The starting design is a 71-residue minibinder modelled against a heme-degrading domain-containing protein from Limosilactobacillus.

Target sequence: MDSNSILEEEQAITLPYFGLEQVDELATLFSKVDPVAFQKVCIKVVLNNREVYFHAGIQTSKENNDWVTRKFNVTNMFDHCSLYVKTLWADQPAAFFNSYGLSHRDFALVGGALPIITKGNGNIGILVISGLTDTEDHEFGVKVLKQLKHQLLS

Starting binder sequence: LEELVRYVEENGVPEAEYRGDGIVITEYSMEVDSPEGRLTVDPVIQRSAEGEIAYLTVTDEDNNVLAQFVV

Computed backbone of the complex, before any changes:
């Protein structure tokens, strides 16, 4: 998936609004959209720099919690899906870490973190998923956000 | 890239490893003597279902970065 396709996808997941009530709605969708994936992943939702939801699937471990943090940090710093940032730096990942003074301990240049974007307010939160492959984590996040968007527009 | 990965694994000191989402990242340290002095090479090997990537950063004794590249 190229960088332009991911930017188009970010527009497709842009929500009309997203507050604490929508966090509760989103929380119900993870298991509905993919109950198998739900058992395999950690999921974190941050809204306005506050963790407002966390799920540890029965098949996960602290490694998943740590990977969630590493992906979160990429999207939090760059305001784009972590898969987008990965794609931008694919030819020079060492330069990514060195140019910004970043450590692999704290940053994972891989997919699975997605900005929560609202029309008119921009990026107000982050959804992070860890437990599948990084592209599968990303795709699960997109699918859930699209389902939430569909519900909000209906 | 197989030759470089093998060389790093055979000659480098593994310093840290991070795992997630089917990806393994291993940080190594290596020191190499050169005509201008001792150099530090900090290889990072990333493995996934998509294959292997090696990142290299070369620094001198004064912590100046001399080279960075992906293999």
């Amino acid at each position: 998936m190229d960088s332009n396709s991911i930017l188009e996808e970010e527009q497709a997941i842009t929500l009309p609004y997203f507050g604490l009530e929508q966090v509760d709605e989103l929380a119900t969708l993870f298991s509905k959209v993919d109950p198998v994936a739900f058992q395999k992943v950690c999921i974190k939702v941050v809204l306005n720099n506050r963790e407002v939801y966390f799920h540890a699937g029965i098949q996960t471990s602290k490694e998943n919690n740590d990977w969630v943090t590493r992906k979160f940090n990429v999207t939090n710093m760059f305001d784009h899906c972590s898969l987008y940032v990965k794609t931008l730096w694919a030819d020079q990942p060492a330069a990514f870490f060195n140019s910004y003074g970043l450590s692999h301990r704290d940053f994972a240049l891989v997919g699975g973190a997605l900005p929560i974007i609202t029309k008119g307010n921009g990026n107000i939160g982050i959804l992070v998923i860890s437990g599948l492959t990084d592209t599968e984590d990303h795709e699960f996040g997109v699918k859930v956000l699209k389902q939430l968007k569909h519900q909000l527009l209906s | 890239l197989e030759e470089l990965v093998r060389y790093v694994e055979e000659n480098g000191v593994p310093e840290a490893e991070y795992r997630g989402d089917g990806i393994v990242i291993t940080e190594y340290s290596m020191e190499v003597d050169s005509p201008e002095g001792r150099l530090t090479v900090d290889p990072v090997i990333q493995r996934s279902a998509e294959g292997e990537i090696a990142y290299l950063t070369v620094t001198d004794e004064d912590n100046n970065v001399l080279a960075q590249f992906v293999v």

The binder lays its strands across helices and loops of the target. At one end, binder Asp21 reaches from a loop toward target Lys71 and Ser130, while Ile23 and Ile25 lie against target Trp67 and Tyr18 against Arg70. In the middle, binder Glu27 and Val44 meet target His104. At the other end, binder Tyr55, Thr57, Gln68 and Val70 cover the target stretch from Gln92 to Asn98.

All structures and outcomes here are computed predictions, with no measured affinities behind them. Each step edits the binder and is compared with the working design, the best so far.

The first step is D21E, and predicted affinity decreases. Binder Asp21 forms a salt bridge with target Lys71 and hydrogen bonds with Trp67, Ser130 and the Gly131 backbone. Glutamate keeps most of these but loses the bond to Trp67 and the contacts with Leu132 and Thr133. The charge is unchanged, so the extra methylene probably makes for a poorer fit.

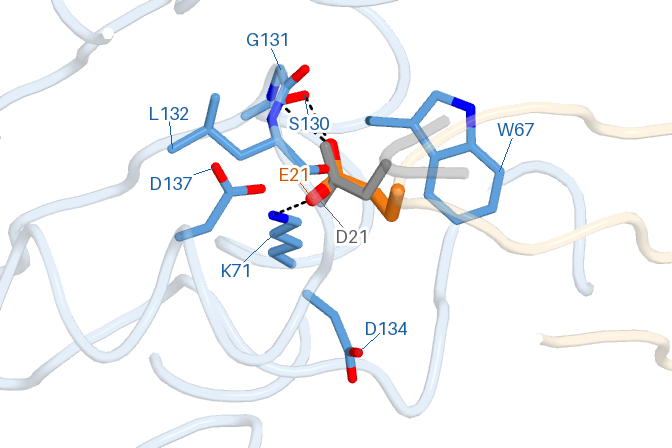
D21E near target Trp67, Lys71 and Ser130, with the old side chain in gray, the new one in orange and target residues in blue. In every panel, a dashed line is a polar contact in that particular model; a bond that most other predictions lack is treated as absent in the text.

Pairing G20E with D21V brings a large predicted loss. The model cannot place this variant reliably, so there are no new contacts to read. Valine cannot make aspartate's salt bridge or side-chain hydrogen bonds, and replacing binder Gly20, which only grazes target Trp67, may strain the entry to the loop. Either edit could be responsible.

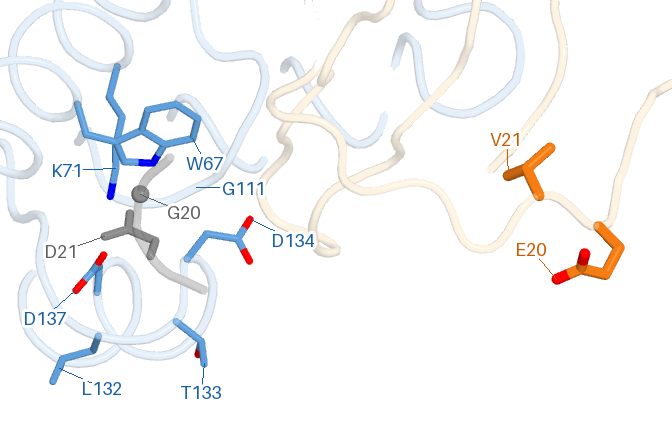
G20E and D21V overlaid on the earlier pose, near target Trp67, Lys71 and Asp134.

With D21Q, the binder is much less likely to bind, by the model, and no dependable pose emerges. Glutamine has about the reach of glutamate but no charge. Its larger penalty suggests that the negative charge facing target Lys71 matters, even with the like-charged target Asp137 nearby.

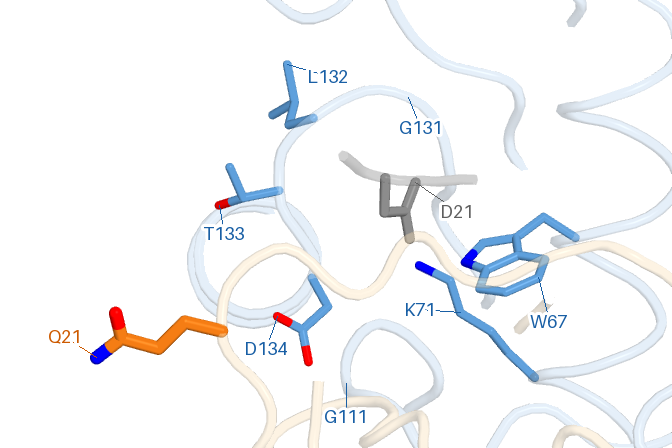
D21Q overlaid on the earlier pose, near target Lys71 and Gly131.

The next step combines E27S and Y55F, and it ranks far lower. In the working design, binder Glu27 hydrogen bonds to target His104, and Tyr55 rests against target Pro93, Ala94 and His104. Serine shortens one side chain, and phenylalanine removes the hydroxyl from the other. The variant's placement is too uncertain to suggest which matters more.

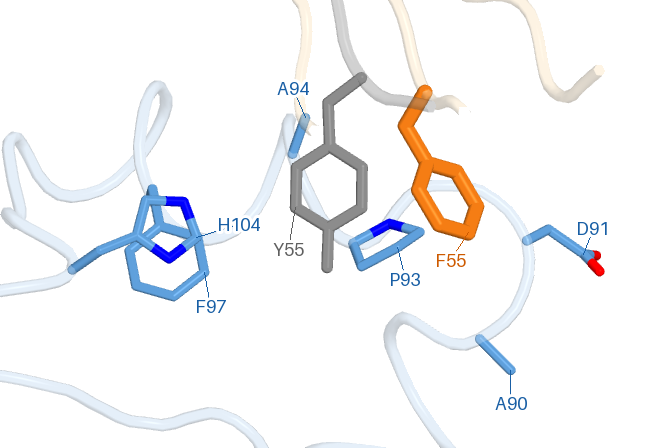
Y55F beside target Pro93, Ala94 and His104.

D21E together with V70S gives a predicted loss. Glu21 again keeps the salt bridge to target Lys71 while giving up the hydrogen bond to Trp67. On the fifth strand, binder Val70 sits against target Gln92 and Pro93, which the smaller serine only brushes. Since D21E is already unfavorable alone, the cost of the serine is unclear.

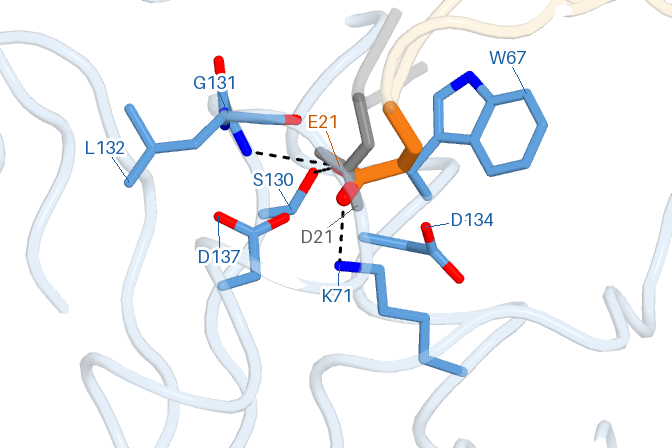
D21E with target Trp67, Lys71, Ser130 and Asp134.

D21S is predicted to be very damaging, and the model finds no convincing placement. Serine is small and polar, but it cannot form a salt bridge with target Lys71. Taken with the glutamine result, this suggests that hydrogen bonding alone is no substitute for the carboxylate.

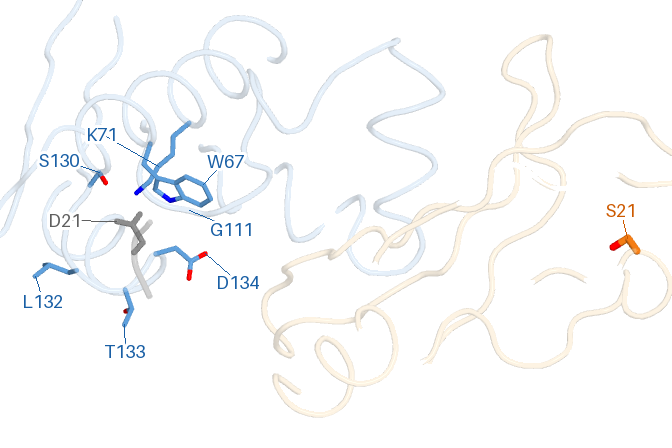
D21S overlaid on the earlier pose, near target Lys71 and Ser130.

When G20I and D21I are made together, predicted affinity decreases sharply. No trustworthy pose remains. Two branched, nonpolar side chains now occupy a stretch that had a flexible glycine and a charged anchor. The result fits the other losses at binder position 21, though it does not isolate the effect of either edit.

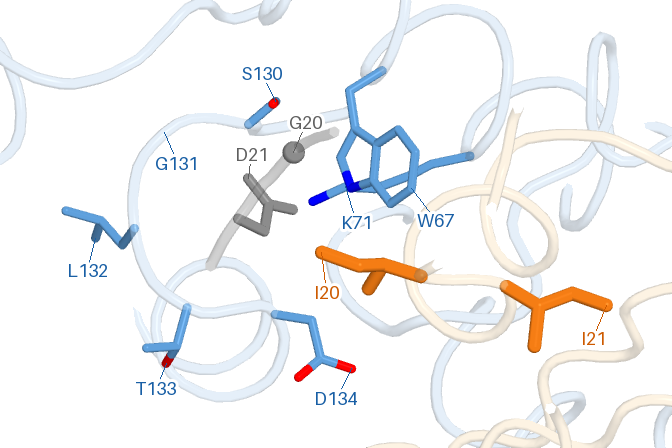
G20I and D21I overlaid on the earlier pose, near target Trp67, Lys71 and Ser130.

E27L with Q68E yields a predicted gain. On the second strand, binder Leu27 gives up glutamate's hydrogen bond to target His104 but stays against it, a reasonable setting for a nonpolar side chain. On the fifth, Gln68 only touched target Asn98, whereas Glu68 hydrogen bonds to it and also reaches Ala94 and Ala95.

The other end shifts as well. Binder Tyr18 and the Arg19 backbone engage target Trp67, Arg19 leaves target Glu63, and Asp21 trades Trp67 for a backbone hydrogen bond with target Asp134. Neither edit can be credited alone, and both enter the working design.

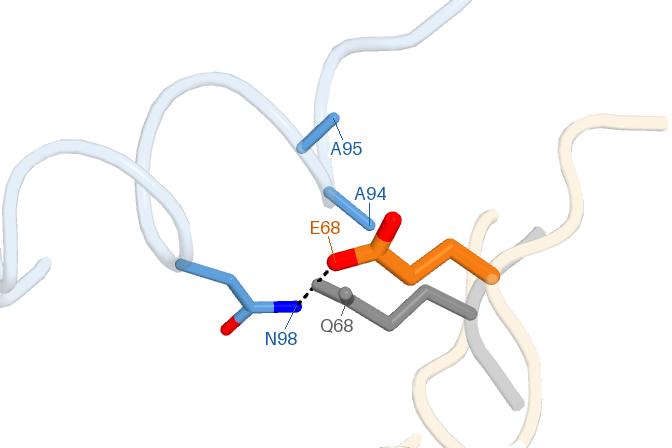
Q68E beside target Ala94, Ala95 and Asn98.

After L39R, the binder is more likely to bind, by the model. Position 39, on the third strand, has no lasting contact with the target as leucine or as arginine, so direct contacts do not explain the gain. Elsewhere, binder Thr57 and Val65 meet target Ala94, and the Asn63 backbone hydrogen bonds to target Asn98. Binder Tyr18 leaves target His104 and Arg105, and a salt bridge from binder Glu50 to target Lys86 disappears. The edit may act indirectly, by changing how the binder sits, and it is carried forward.

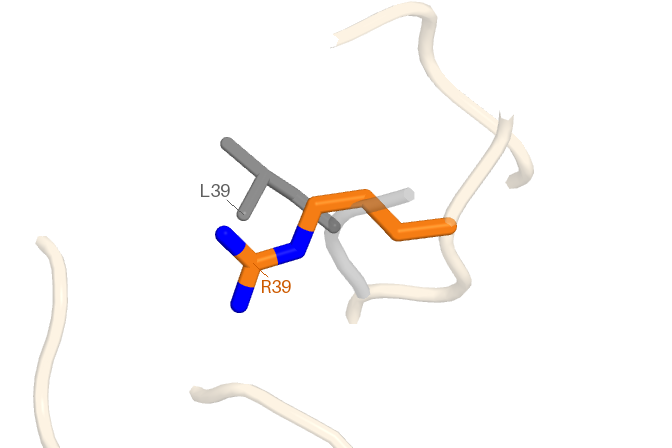
L39R with the old binder overlaid on the new pose and no target residue close enough to draw.

Y55Q ranks far lower. Glutamine still touches target Pro93, as tyrosine does, but a flexible amide probably covers the proline less well than a flat aromatic ring. Neighboring contacts also slip: binder Val65 leaves target Asn98, Val70 leaves Asp91, and Glu68 loses its hydrogen bond to the Ala95 backbone while gaining contact with Pro93.

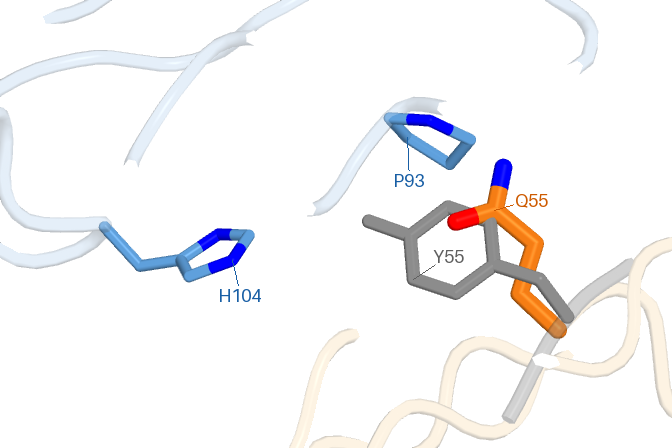
Y55Q with target Pro93 and His104.

A large predicted loss follows Y18S. On the first strand, binder Tyr18 lies against target Trp67 and Arg70. Serine still touches Trp67 and even hydrogen bonds to Arg70, but that bond apparently cannot make up for the broad ring surface, which suits both a tryptophan and the long side chain of an arginine.

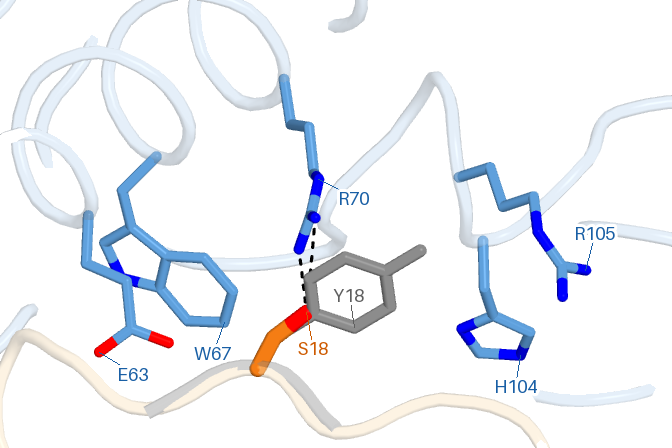
Y18S near target Trp67 and Arg70.

V70T is predicted to be tolerated, with no clear change in rank. Threonine has nearly the same branched shape as valine and keeps its contacts with target Asp91 and Pro93. This spot seems able to accept a hydroxyl when the shape is preserved. The working design retains Val70.

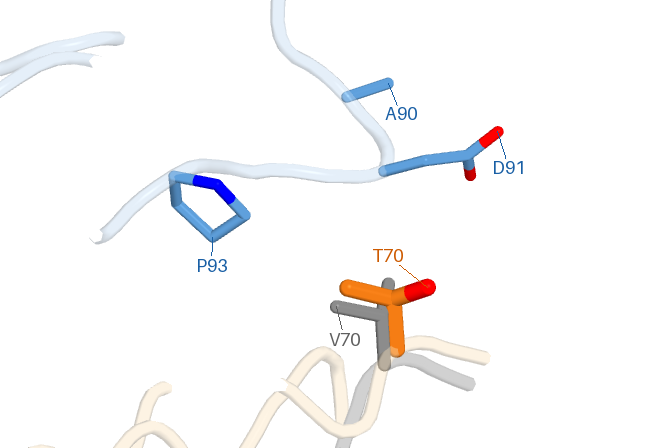
V70T beside target Asp91 and Pro93.

With V65I, predicted affinity stays about level. Binder Val65 sits in a loop against target Ala94 and Asn98, and isoleucine keeps both while extending to Ala95. There appears to be room for another carbon but little reward for it, and Val65 stays.

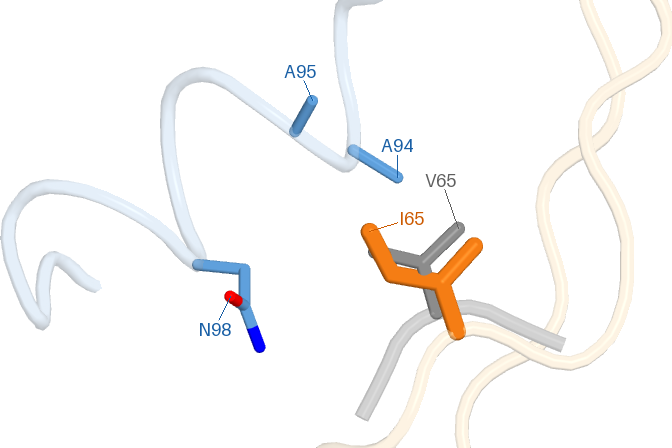
V65I next to target Ala94, Ala95 and Asn98.

Trimming the second strand with I25V is predicted to be damaging. In the working design, binder Ile25 only skims target Trp67 and His104, and valine no longer reaches Trp67. Farther away, binder Glu68 loses its hydrogen bond to the target Ala95 backbone. Such light local contacts explain little, though the isoleucine may help seat the sheet.

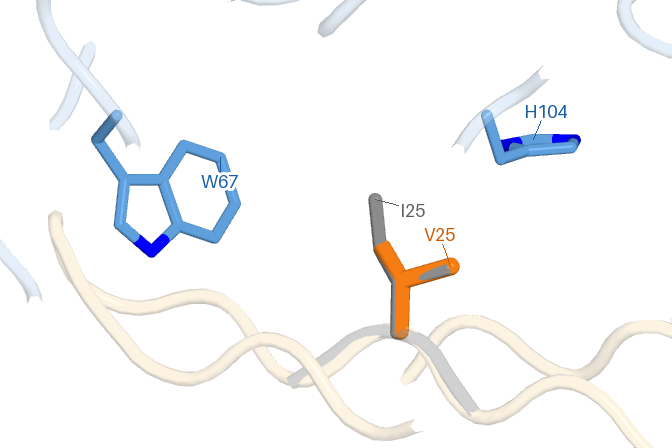
I25V with target Trp67 and His104.

Y18Q combined with V65W makes the binder far less likely to bind, by the model, and its position becomes uncertain. Glutamine removes the ring lying against target Trp67 and Arg70, while tryptophan puts a much bulkier group beside target Ala94 and Asn98. The serine result makes position 18 a suspect, but crowding at 65 could contribute.

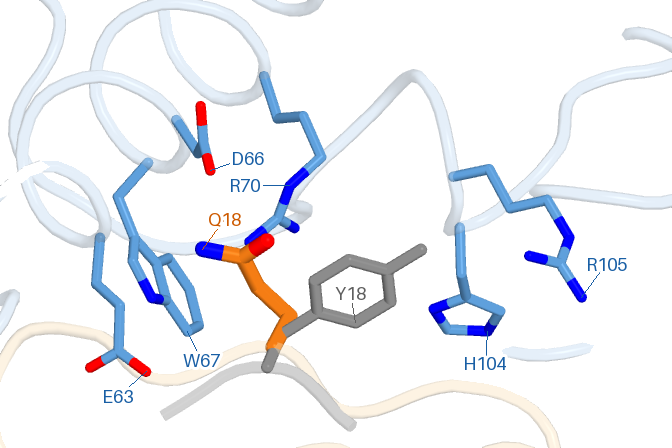
Y18Q overlaid on the earlier pose, near target Trp67 and Arg70.

The pair R19L and I23V produces a large predicted loss. Binder residue 19 hydrogen bonds to target Trp67 through its backbone, and leucine preserves that. Binder Ile23 spans target Trp67, Val110 and Asp134, whereas valine reaches only Trp67. Binder Asp21 also loses some contact with Asp134, and Glu68 its bond to the Ala95 backbone. The contacts point toward the shortened residue 23, but the edits are not separated.

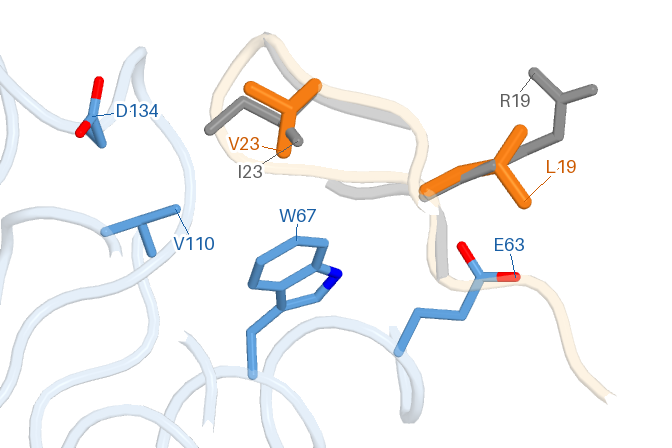
R19L and I23V near target Glu63, Trp67, Val110 and Asp134.

Y18E on its own ranks far lower, without a reliable pose. Glutamate might seem a natural partner for target Arg70, but it removes the ring against Trp67 and brings negative charge near target Glu63 and Asp66. As with serine, losing the aromatic surface is a plausible cause.

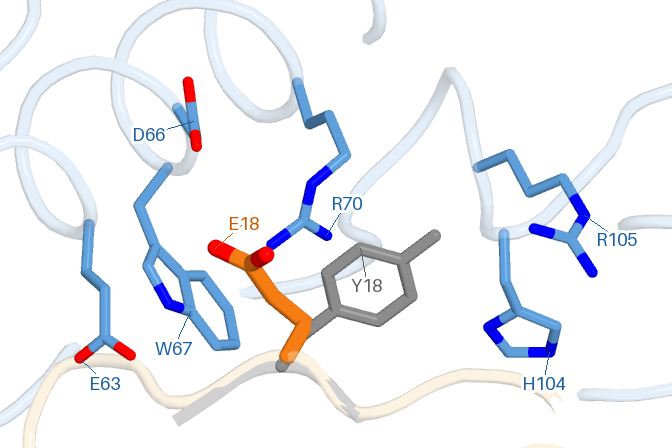
Y18E overlaid on the earlier pose, near target Glu63, Asp66, Trp67 and Arg70.

Combining Y18E with E68F is also predicted to be severely damaging, and the model again cannot settle on a placement. In the working design, binder Glu68 touches target Gln92 and Ala94 and hydrogen bonds to the backbone of Ala94 and Ala95, bonds that a phenylalanine side chain cannot make. Because Y18E alone causes a large predicted loss, this step says little about position 68.

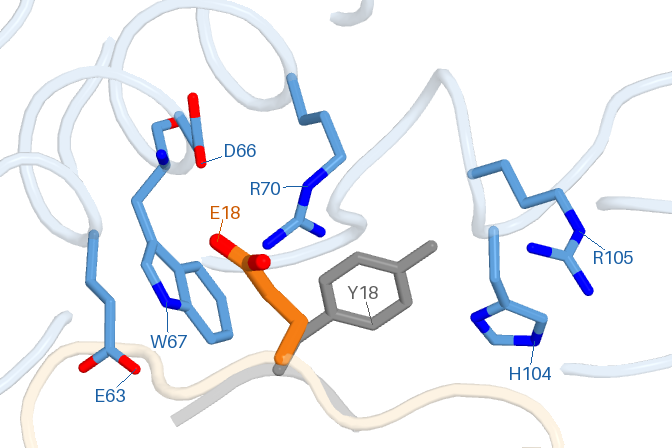
Y18E overlaid on the earlier pose, beside target Trp67, Arg70 and Arg105.

The best design overall carries E27L, L39R and Q68E. It ranks far higher than the start, and its interface is predicted with confidence.

Final binder sequence: LEELVRYVEENGVPEAEYRGDGIVITLYSMEVDSPEGRRTVDPVIQRSAEGEIAYLTVTDEDNNVLAEFVV

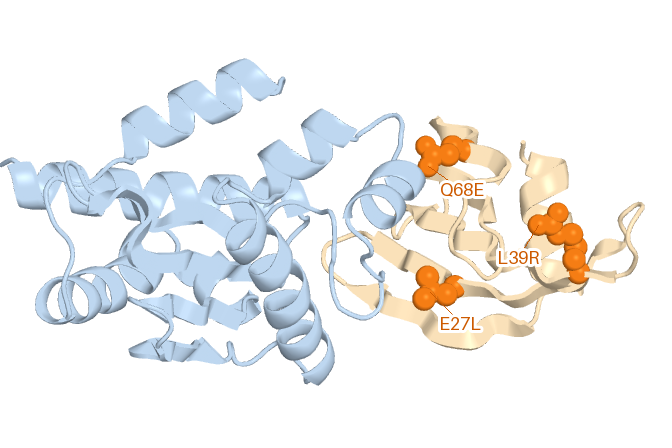
The whole final complex, with the target in pale blue, the binder in pale orange and side chains that differ from the start as orange spheres.

Against this target, the predictions favor a short, negatively charged side chain at binder position 21, where aspartate meets target Lys71, Ser130 and the Gly131 backbone. They favor a broad aromatic ring at 18 against target Trp67 and Arg70, and another at 55 against Pro93. Isoleucine is preferred to valine at 25 and, less certainly, at 23, where it joins target Trp67 to Val110.

Leucine at binder position 27, beside target His104 and Arg105, is favored jointly with glutamate at 68, which accepts hydrogen bonds from the target backbone at Ala94 and Ala95. Arginine at 39 is favored without a direct contact to explain it. Binder positions 65 and 70 allow close substitutes, isoleucine and threonine respectively, with no predicted benefit. The changes that the predictions most clearly discourage are lengthening or neutralizing Asp21, exchanging either tyrosine ring for a polar side chain, and trimming Ile25.